Scientist: The surface this nanobody covers combines helices, a short strand and neighbouring loops on the sulfur carrier protein ThiS from Xanthomonadaceae.

The target sequence is: MKLMSHFLPMNIQLNGQCRRIPETSSIAGLLAEEGFSERRVAVEVNGEIVPRTLHLNYVLREGDRVEIVHALGGG

The starting nanobody is: QVQLVETGGGLVQPGGSLRLSCTASGFPLRVYPMNWVRQAPGKGLEWLSSIYPVGGRTLYADSVKGRFTISRDNAKNTLYLQMNSLQPDDTAVYFCAKVTVTPSNELRIYWGQGTQVTVSS

Modelled complex:
Amino acid sequence: MKLMSHFLPMNIQLNGQCRRIPETSSIAGLLAEEGFSERRVAVEVNGEIVPRTLHLNYVLREGDRVEIVHALGGG
Amino acid sequence: QVQLVETGGGLVQPGGSLRLSCTASGFPLRVYPMNWVRQAPGKGLEWLSSIYPVGGRTLYADSVKGRFTISRDNAKNTLYLQMNSLQPDDTAVYFCAKVTVTPSNELRIYWGQGTQVTVSS
Repeated sequence: MKLMSHFLPMNIQLNGQCRRIPETSSIAGLLAEEGFSERRVAVEVNGEIVPRTLHLNYVLREGDRVEIVHALGGG
Repeated sequence: QVQLVETGGGLVQPGGSLRLSCTASGFPLRVYPMNWVRQAPGKGLEWLSSIYPVGGRTLYADSVKGRFTISRDNAKNTLYLQMNSLQPDDTAVYFCAKVTVTPSNELRIYWGQGTQVTVSS
């Protein structure tokens, strides 16, 4: 179907598990879809911490390894 | 409760212009790819354009490239489609769409009710 060919997802690893996301997704988009819209997380991509100020503009790529870590004591 | 509401359709002469709006509620438009699609009478859905969160990157179908412009106003949580040089073949119901993949790896597409655009002399 022509419509579906424009919406093909890509694969990343999220906290050790395969996760499909839309092409050109940002860290901010991933956090929003996973329900981490609160500011109590740290994000690491391919072994490097990505500061919160960069989340909106950080484009994830096919095969990226993403770790999302909850801050303690926030709930 | 994701909700999308398209407005701005109407009757226009060939060569004319219209600007469509799509107001989103229930989610922040700025962090998701957003799309315009249309359905002409008796035909299937046709993808027209996408806008991505990063850098405002845009893509267009060949049928509308150079005539249509997708944009968004994140403060108003609103997506736009500026349509110029309209022709009778552009007659359709126009929808905006949010495409996402849920945490359970399910592809989901959300649409509004659509807005009718009719190009006729």

How do they meet?

Colleague: With each chain numbered sequentially, not by an antibody scheme, CDR3 runs along the target strand at Arg19 to Ile21. CDR1 reaches target Glu33, while framework and CDR3 residues cover target Leu3 and Phe7. All the structures and binding changes here are computational predictions, not observations.

Scientist: What happens if the binder takes Arg30 to Pro and Val31 to Ser?

Colleague: That mutant scores below the start, which remains the working design. In CDR1, Val31 rests on target Ala28 and Gly29, and Arg30 grazes target Leu56. Serine may suit that nonpolar spot less well, but the mutant has no reliable pose to check.

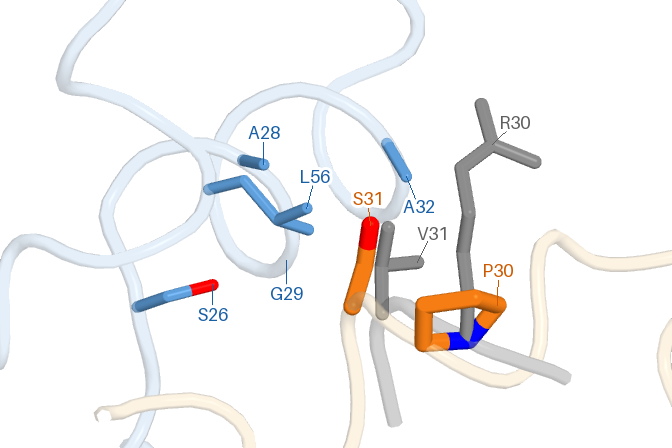
Val31 to Ser and Arg30 to Pro near target Ala28, Gly29 and Leu56, with old side chains gray, new ones orange and target residues blue. In every panel, a dashed line is a polar contact in that particular model; the text follows the consensus of the predictions, so the two can differ.

Scientist: And Tyr52 to Leu with Asn105 to Thr?

Colleague: The modelled interaction gets weaker. Tyr52 lies against target Thr24, and Asn105 hydrogen-bonds to the backbone of target Arg20. Threonine might miss that bond, though the new contacts are uncertain.

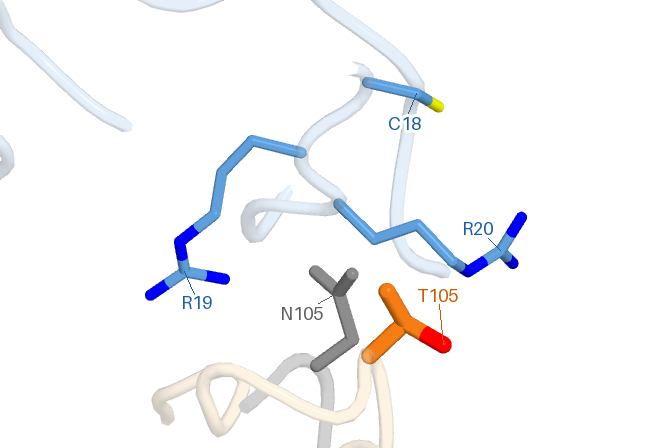
Asn105 to Thr beside target Cys18, Arg19 and Arg20.

Scientist: What about Tyr32 to Trp, Asn35 to Gln, Pro53 to Ser and Leu107 to Ile?

Colleague: It is inferior by the score. The original residues meet target Glu33, Phe7, Thr24 and Met4, respectively. Tryptophan lacks the hydroxyl that Tyr32 can offer Glu33, but four replacements and an unsettled pose leave the cause open.

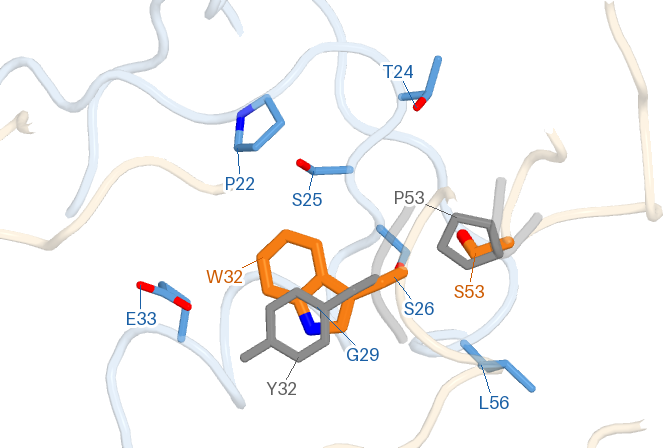
Tyr32 to Trp and Pro53 to Ser near target Thr24 and Glu33.

Scientist: Suppose we change Val31 to Arg and Pro103 to Arg.

Colleague: That scores below the working design. Pro103 in CDR3 sits against target Glu34, where a positive charge looks plausible, but no dependable pose supports a salt bridge. Both sites may prefer compact side chains.

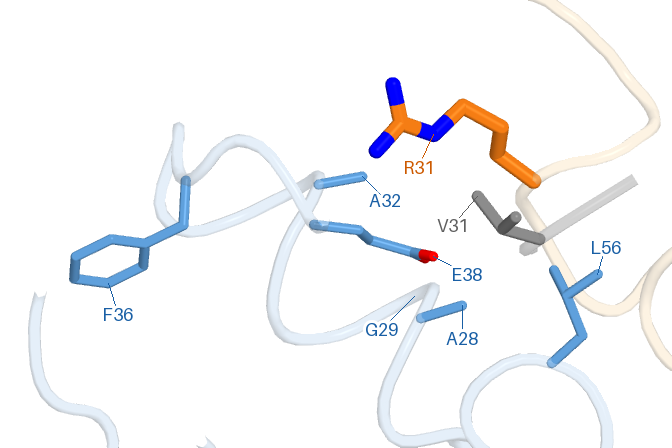
Val31 to Arg near target Ala28, Gly29 and Ala32.

Scientist: How do Lys98 to His and Val101 to Lys fare?

Colleague: The modelled interaction weakens. Lys98 only brushes target Glu33, whereas Val101 nestles against target Arg20, Ile21 and Pro22. A charge may be unwelcome in that partly nonpolar site, although the mutant's placement is unclear.

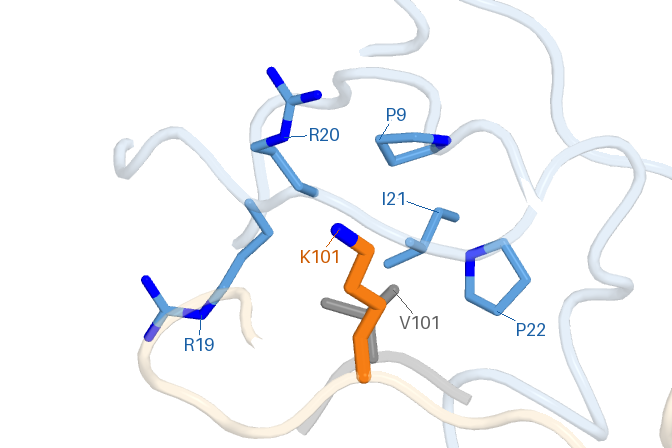
Val101 to Lys beside target Arg20, Ile21 and Pro22.

Scientist: And Val31 to Pro with Pro103 to Lys?

Colleague: This pair scores lower too. Proline could distort CDR1 beside target Gly29, and lysine could loosen CDR3 beside target Glu34, but there is no trustworthy pose to show either.

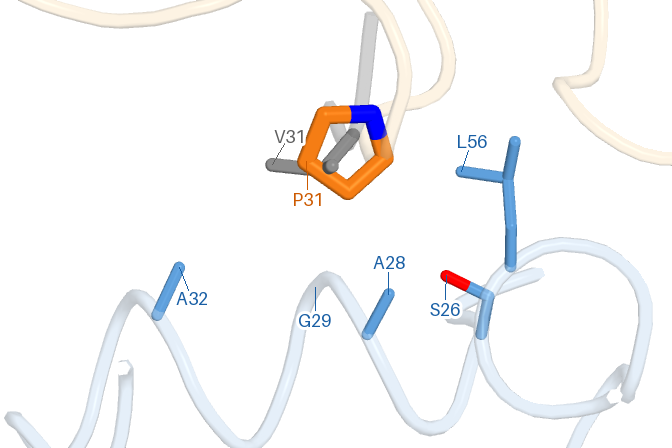
Val31 to Pro near target Ala28 and Gly29.

Scientist: What about Arg57 to Ser and Val101 to Tyr?

Colleague: It scores far above the working design and takes its place. Tyr101 keeps valine's contacts, including the backbone hydrogen bond to target Arg19, while reaching target Pro9 and hydrogen-bonding to the backbone of target Phe7. Elsewhere, Lys98 gains a salt bridge to target Glu33, and Tyr32 and Asn105 gain bonds to the target backbone, though Ile109 leaves target Met4. Ser57 makes no lasting contact, so the larger ring is the likelier cause, without being isolated.

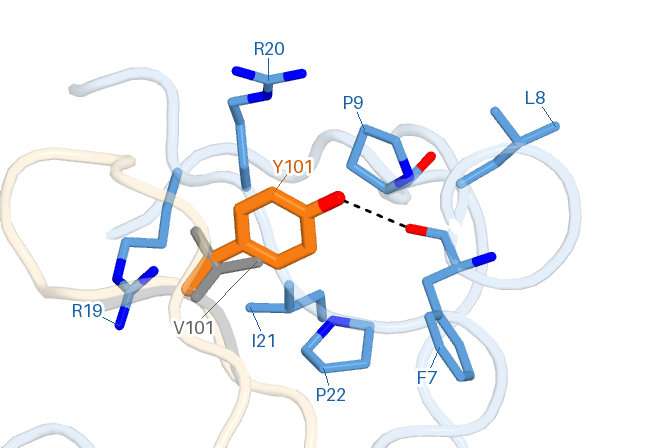
Val101 to Tyr among target Phe7, Pro9 and Arg19 to Pro22.

Scientist: From there, what do Arg30 to Ser and Tyr101 to Val do?

Colleague: The modelled interaction gets much weaker. The ring that reaches target Phe7 and Pro9 is gone, as is the arginine grazing target Leu56. With no clear pose, their shares of the loss are unknown.

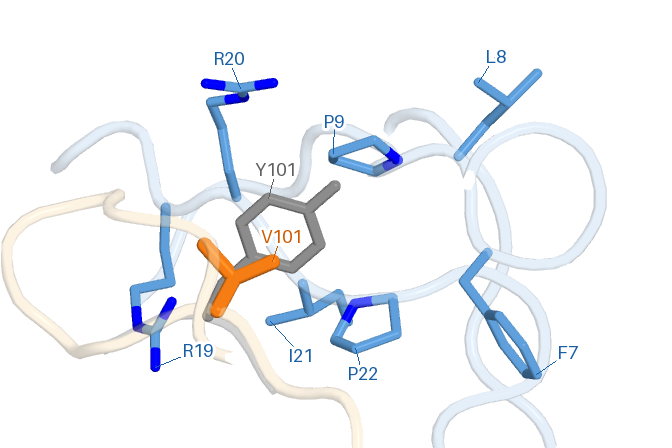
Tyr101 to Val among target Phe7, Pro9 and Arg19 to Pro22.

Scientist: And Tyr101 to Val with Asn105 to Asp?

Colleague: That is inferior by the score. Valine holds the target strand but loses Phe7 and Pro9. Asp105 forms a salt bridge with target Arg20 but gives up the bond to the backbone of target Cys18. The charge pair apparently cannot cover those losses.

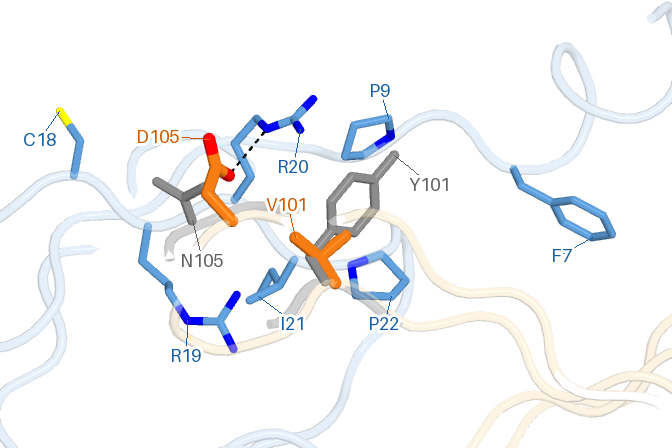
Tyr101 to Val and Asn105 to Asp near target Phe7, Cys18 and Arg20.

Scientist: What comes of Pro28 to Thr and Tyr101 to Trp?

Colleague: The modelled interaction gets stronger, and both replacements carry forward. Trp101 loses tyrosine's hydrogen bond to target Phe7 but lies against Phe7, Leu8 and Pro9 while holding the strand. Broader packing plausibly outweighs the lost bond. Thr28 has no persistent contact, but binder Arg30, Pro33 and Trp111 now settle against target Leu56, Pro22 and Leu3, respectively.

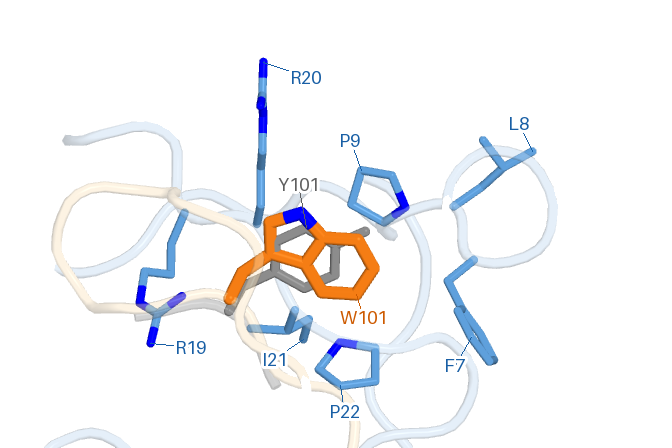
Tyr101 to Trp among target Phe7 to Pro9 and Arg19 to Pro22.

Scientist: Consider Arg30 to Gln, Lys98 to Glu, Val99 to Ile and Asn105 to Pro.

Colleague: This mutant scores far below the working design. Glu98 would put a like charge where lysine pairs with target Glu33, and proline cannot donate Asn105's hydrogen bonds to the strand. Packing on target Leu56 and Phe7 could also suffer. These are inferences, since the pose is unresolved.

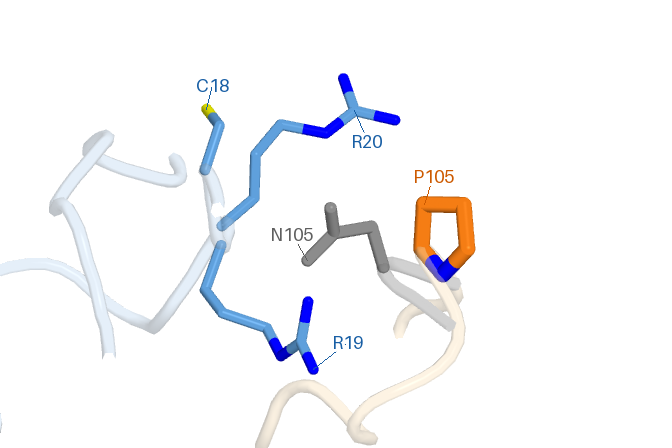
Asn105 to Pro beside target Cys18, Arg19 and Arg20.

Scientist: What about Pro33 to Met, Asn35 to Trp, Thr100 to Arg and Thr102 to Asp?

Colleague: It is far inferior by the score. Pro33, Asn35 and Thr100 fit against target Pro22, Phe7 and Glu33, respectively, and Thr102 makes a backbone bond to target Arg19. Bulkier residues may crowd these contacts, though no convincing arrangement emerges.

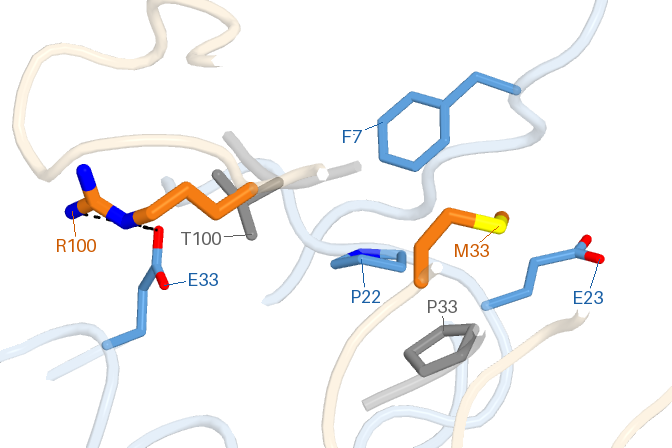
Thr100 to Arg and Pro33 to Met near target Pro22 and Glu33.

Scientist: And Tyr52 to Phe with Ser57 to Arg?

Colleague: It scores about level, so the working design stays. Phe52 rests on target Thr24, which tyrosine only skims. Arg57 hardly reaches that residue, and Trp111 loses target Leu3. Neither the hydroxyl at 52 nor serine at 57 seems essential.

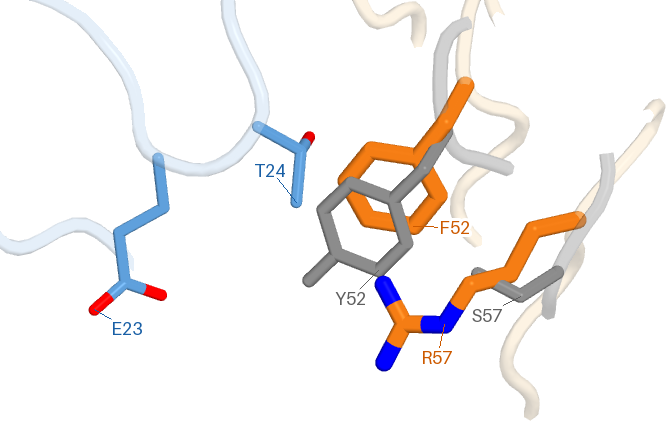
Tyr52 to Phe and Ser57 to Arg beside target Glu23 and Thr24.

Scientist: How about Arg30 to Ile, Tyr52 to Phe, Gly55 to Tyr and Thr100 to Ala?

Colleague: That is superior by the score, and all four enter the working design. In CDR2, Tyr55 supplies a ring against target Val59 where glycine offers nothing, and Phe52 leans on target Glu23. Ala100 keeps the contact with target Glu33, Ile30 has less contact with target Leu56, and Asn105 adds a backbone bond to target Arg20. The CDR2 packing may help, but no replacement can take sole credit.

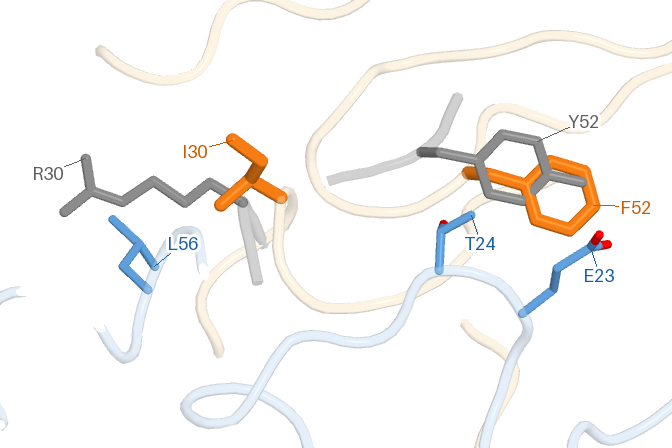
Tyr52 to Phe and Arg30 to Ile near target Glu23, Thr24 and Leu56.

Scientist: What follows from Trp101 to Pro and Pro103 to Ser?

Colleague: The modelled interaction becomes much weaker. Proline at 101 has neither the broad indole nor a backbone NH, so both the packing and the bond to target Arg19 may suffer. The mutant cannot be placed reliably, leaving serine's effect near target Glu34 unclear.

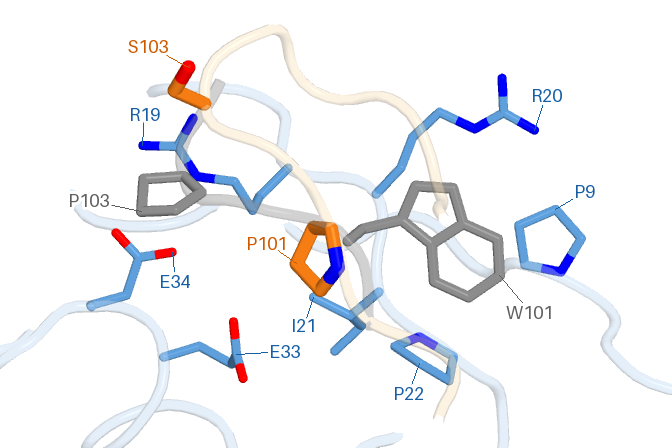
Trp101 to Pro and Pro103 to Ser near target Pro9, Arg19 and Glu34.

Scientist: And Tyr55 to Arg with Trp101 to Val?

Colleague: It scores far lower. Valine retains the strand but loses target Phe7, Leu8 and Pro9, while Arg55 scarcely meets target Val59. Packing on target Leu3 and Glu33 also thins. Holding the strand apparently cannot substitute for the two aromatic side chains.

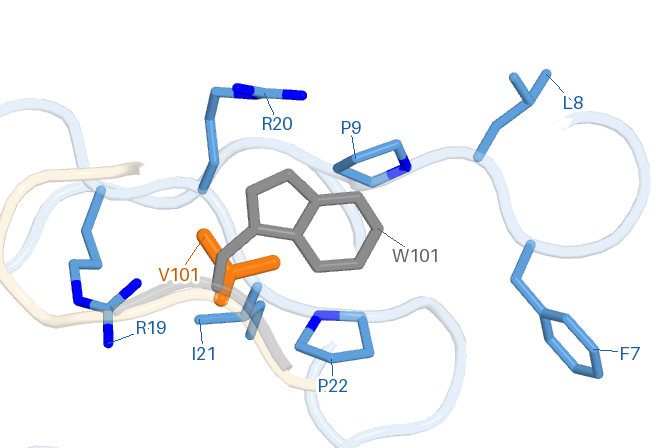
Trp101 to Val among target Phe7 to Pro9 and Arg19 to Pro22.

Scientist: Suppose we make Tyr32 to Leu and Val99 to Phe.

Colleague: By the score, that is much inferior. Leu32 touches target Gly29 and Glu33 but loses tyrosine's hydrogen bond. Phe99 reaches target Leu3 as well as Phe7, yet Trp101 loses its backbone bond to target Arg19, and Phe52 and Ala100 lose packing. The added bulk may displace CDR3.

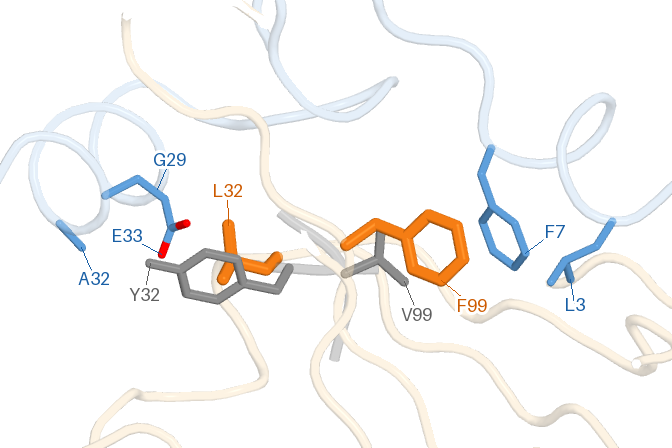
Tyr32 to Leu and Val99 to Phe near target Leu3, Phe7 and Glu33.

Scientist: What about Thr58 to Ile and Pro103 to Ser?

Colleague: The mutant scores below the working design. Position 58 has no stable target contact either way, while Ser103 leaves target Glu34 and just brushes Arg19. Other contacts shift, with Tyr55 losing target Val59 and Ala100 losing target Glu33. Proline's rigidity may help position the binder.

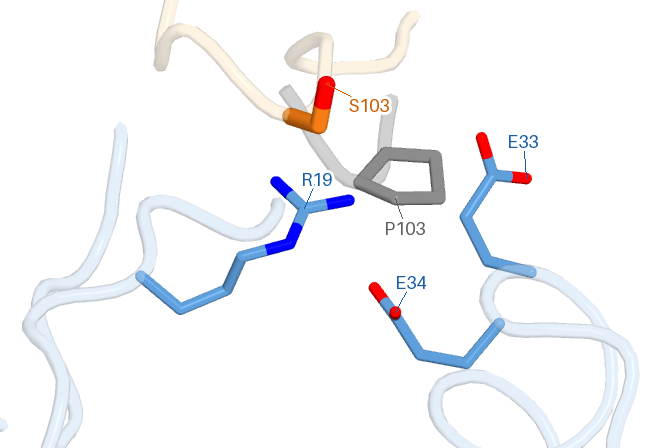
Pro103 to Ser near target Arg19, Glu33 and Glu34.

Scientist: How do Val31 to Thr, Trp101 to Phe, Pro103 to Trp and Asn105 to Ser fare together?

Colleague: They score far below the working design. Phenylalanine may cover less of target Phe7 to Pro9 than Trp101 does, and serine may be too short for Asn105's hydrogen bonds to the backbone of target Cys18 and Arg20. Thr31 adds polarity where valine meets target Gly29, and Trp103 adds bulk where proline meets target Glu34. The pose is too uncertain to say which matters most.

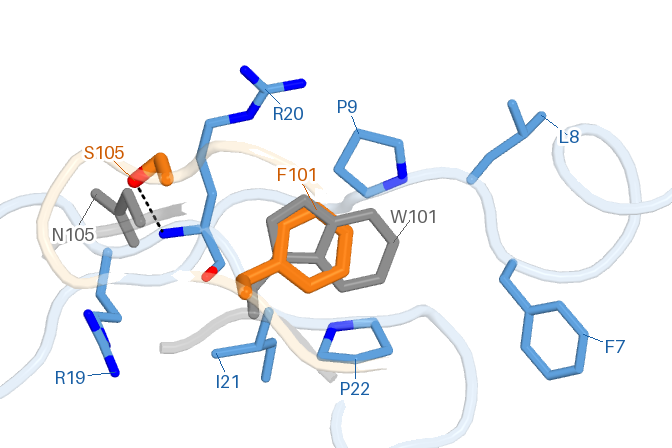
Trp101 to Phe and Asn105 to Ser near target Phe7 to Pro9 and Arg19 to Pro22.

Scientist: Which design comes out best overall?

Colleague: The one carrying Pro28 to Thr, Arg30 to Ile, Tyr52 to Phe, Gly55 to Tyr, Arg57 to Ser, Thr100 to Ala and Val101 to Trp. It scores far above the start, with moderate confidence in its predicted interface.

Its sequence is: QVQLVETGGGLVQPGGSLRLSCTASGFTLIVYPMNWVRQAPGKGLEWLSSIFPVYGSTLYADSVKGRFTISRDNAKNTLYLQMNSLQPDDTAVYFCAKVAWTPSNELRIYWGQGTQVTVSS

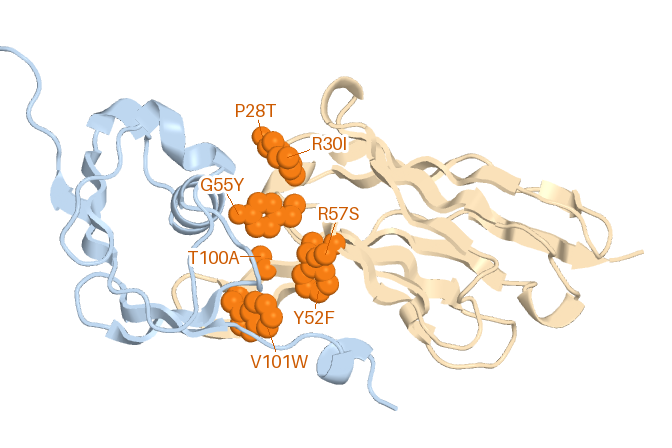
The whole final complex, with the target pale blue, the binder pale orange and side chains that differ from the start as orange spheres.

Scientist: So what does this target want from a binder?

Colleague: The predictions favor a large aromatic at binder position 101, with tryptophan in the best design spanning the target's Phe7 to Pro9 loop and its Arg20 to Pro22 stretch. Hydrogen bonds from Asn105 and the backbones of 101 and 102 secure the strand. The predictions also favor Tyr32 as a hydrogen-bond donor and Lys98 as a positive partner for target Glu33, nonpolar cover over target Leu3 and Phe7, and possibly a ring at 55 against target Val59.

Because the replacements come in groups, individual warnings are tentative. Still, the predictions favor keeping Val31, Val99 and Pro103, and avoiding a small or charged residue at 101, a negative charge at 98, and proline where CDR3 bonds to the strand.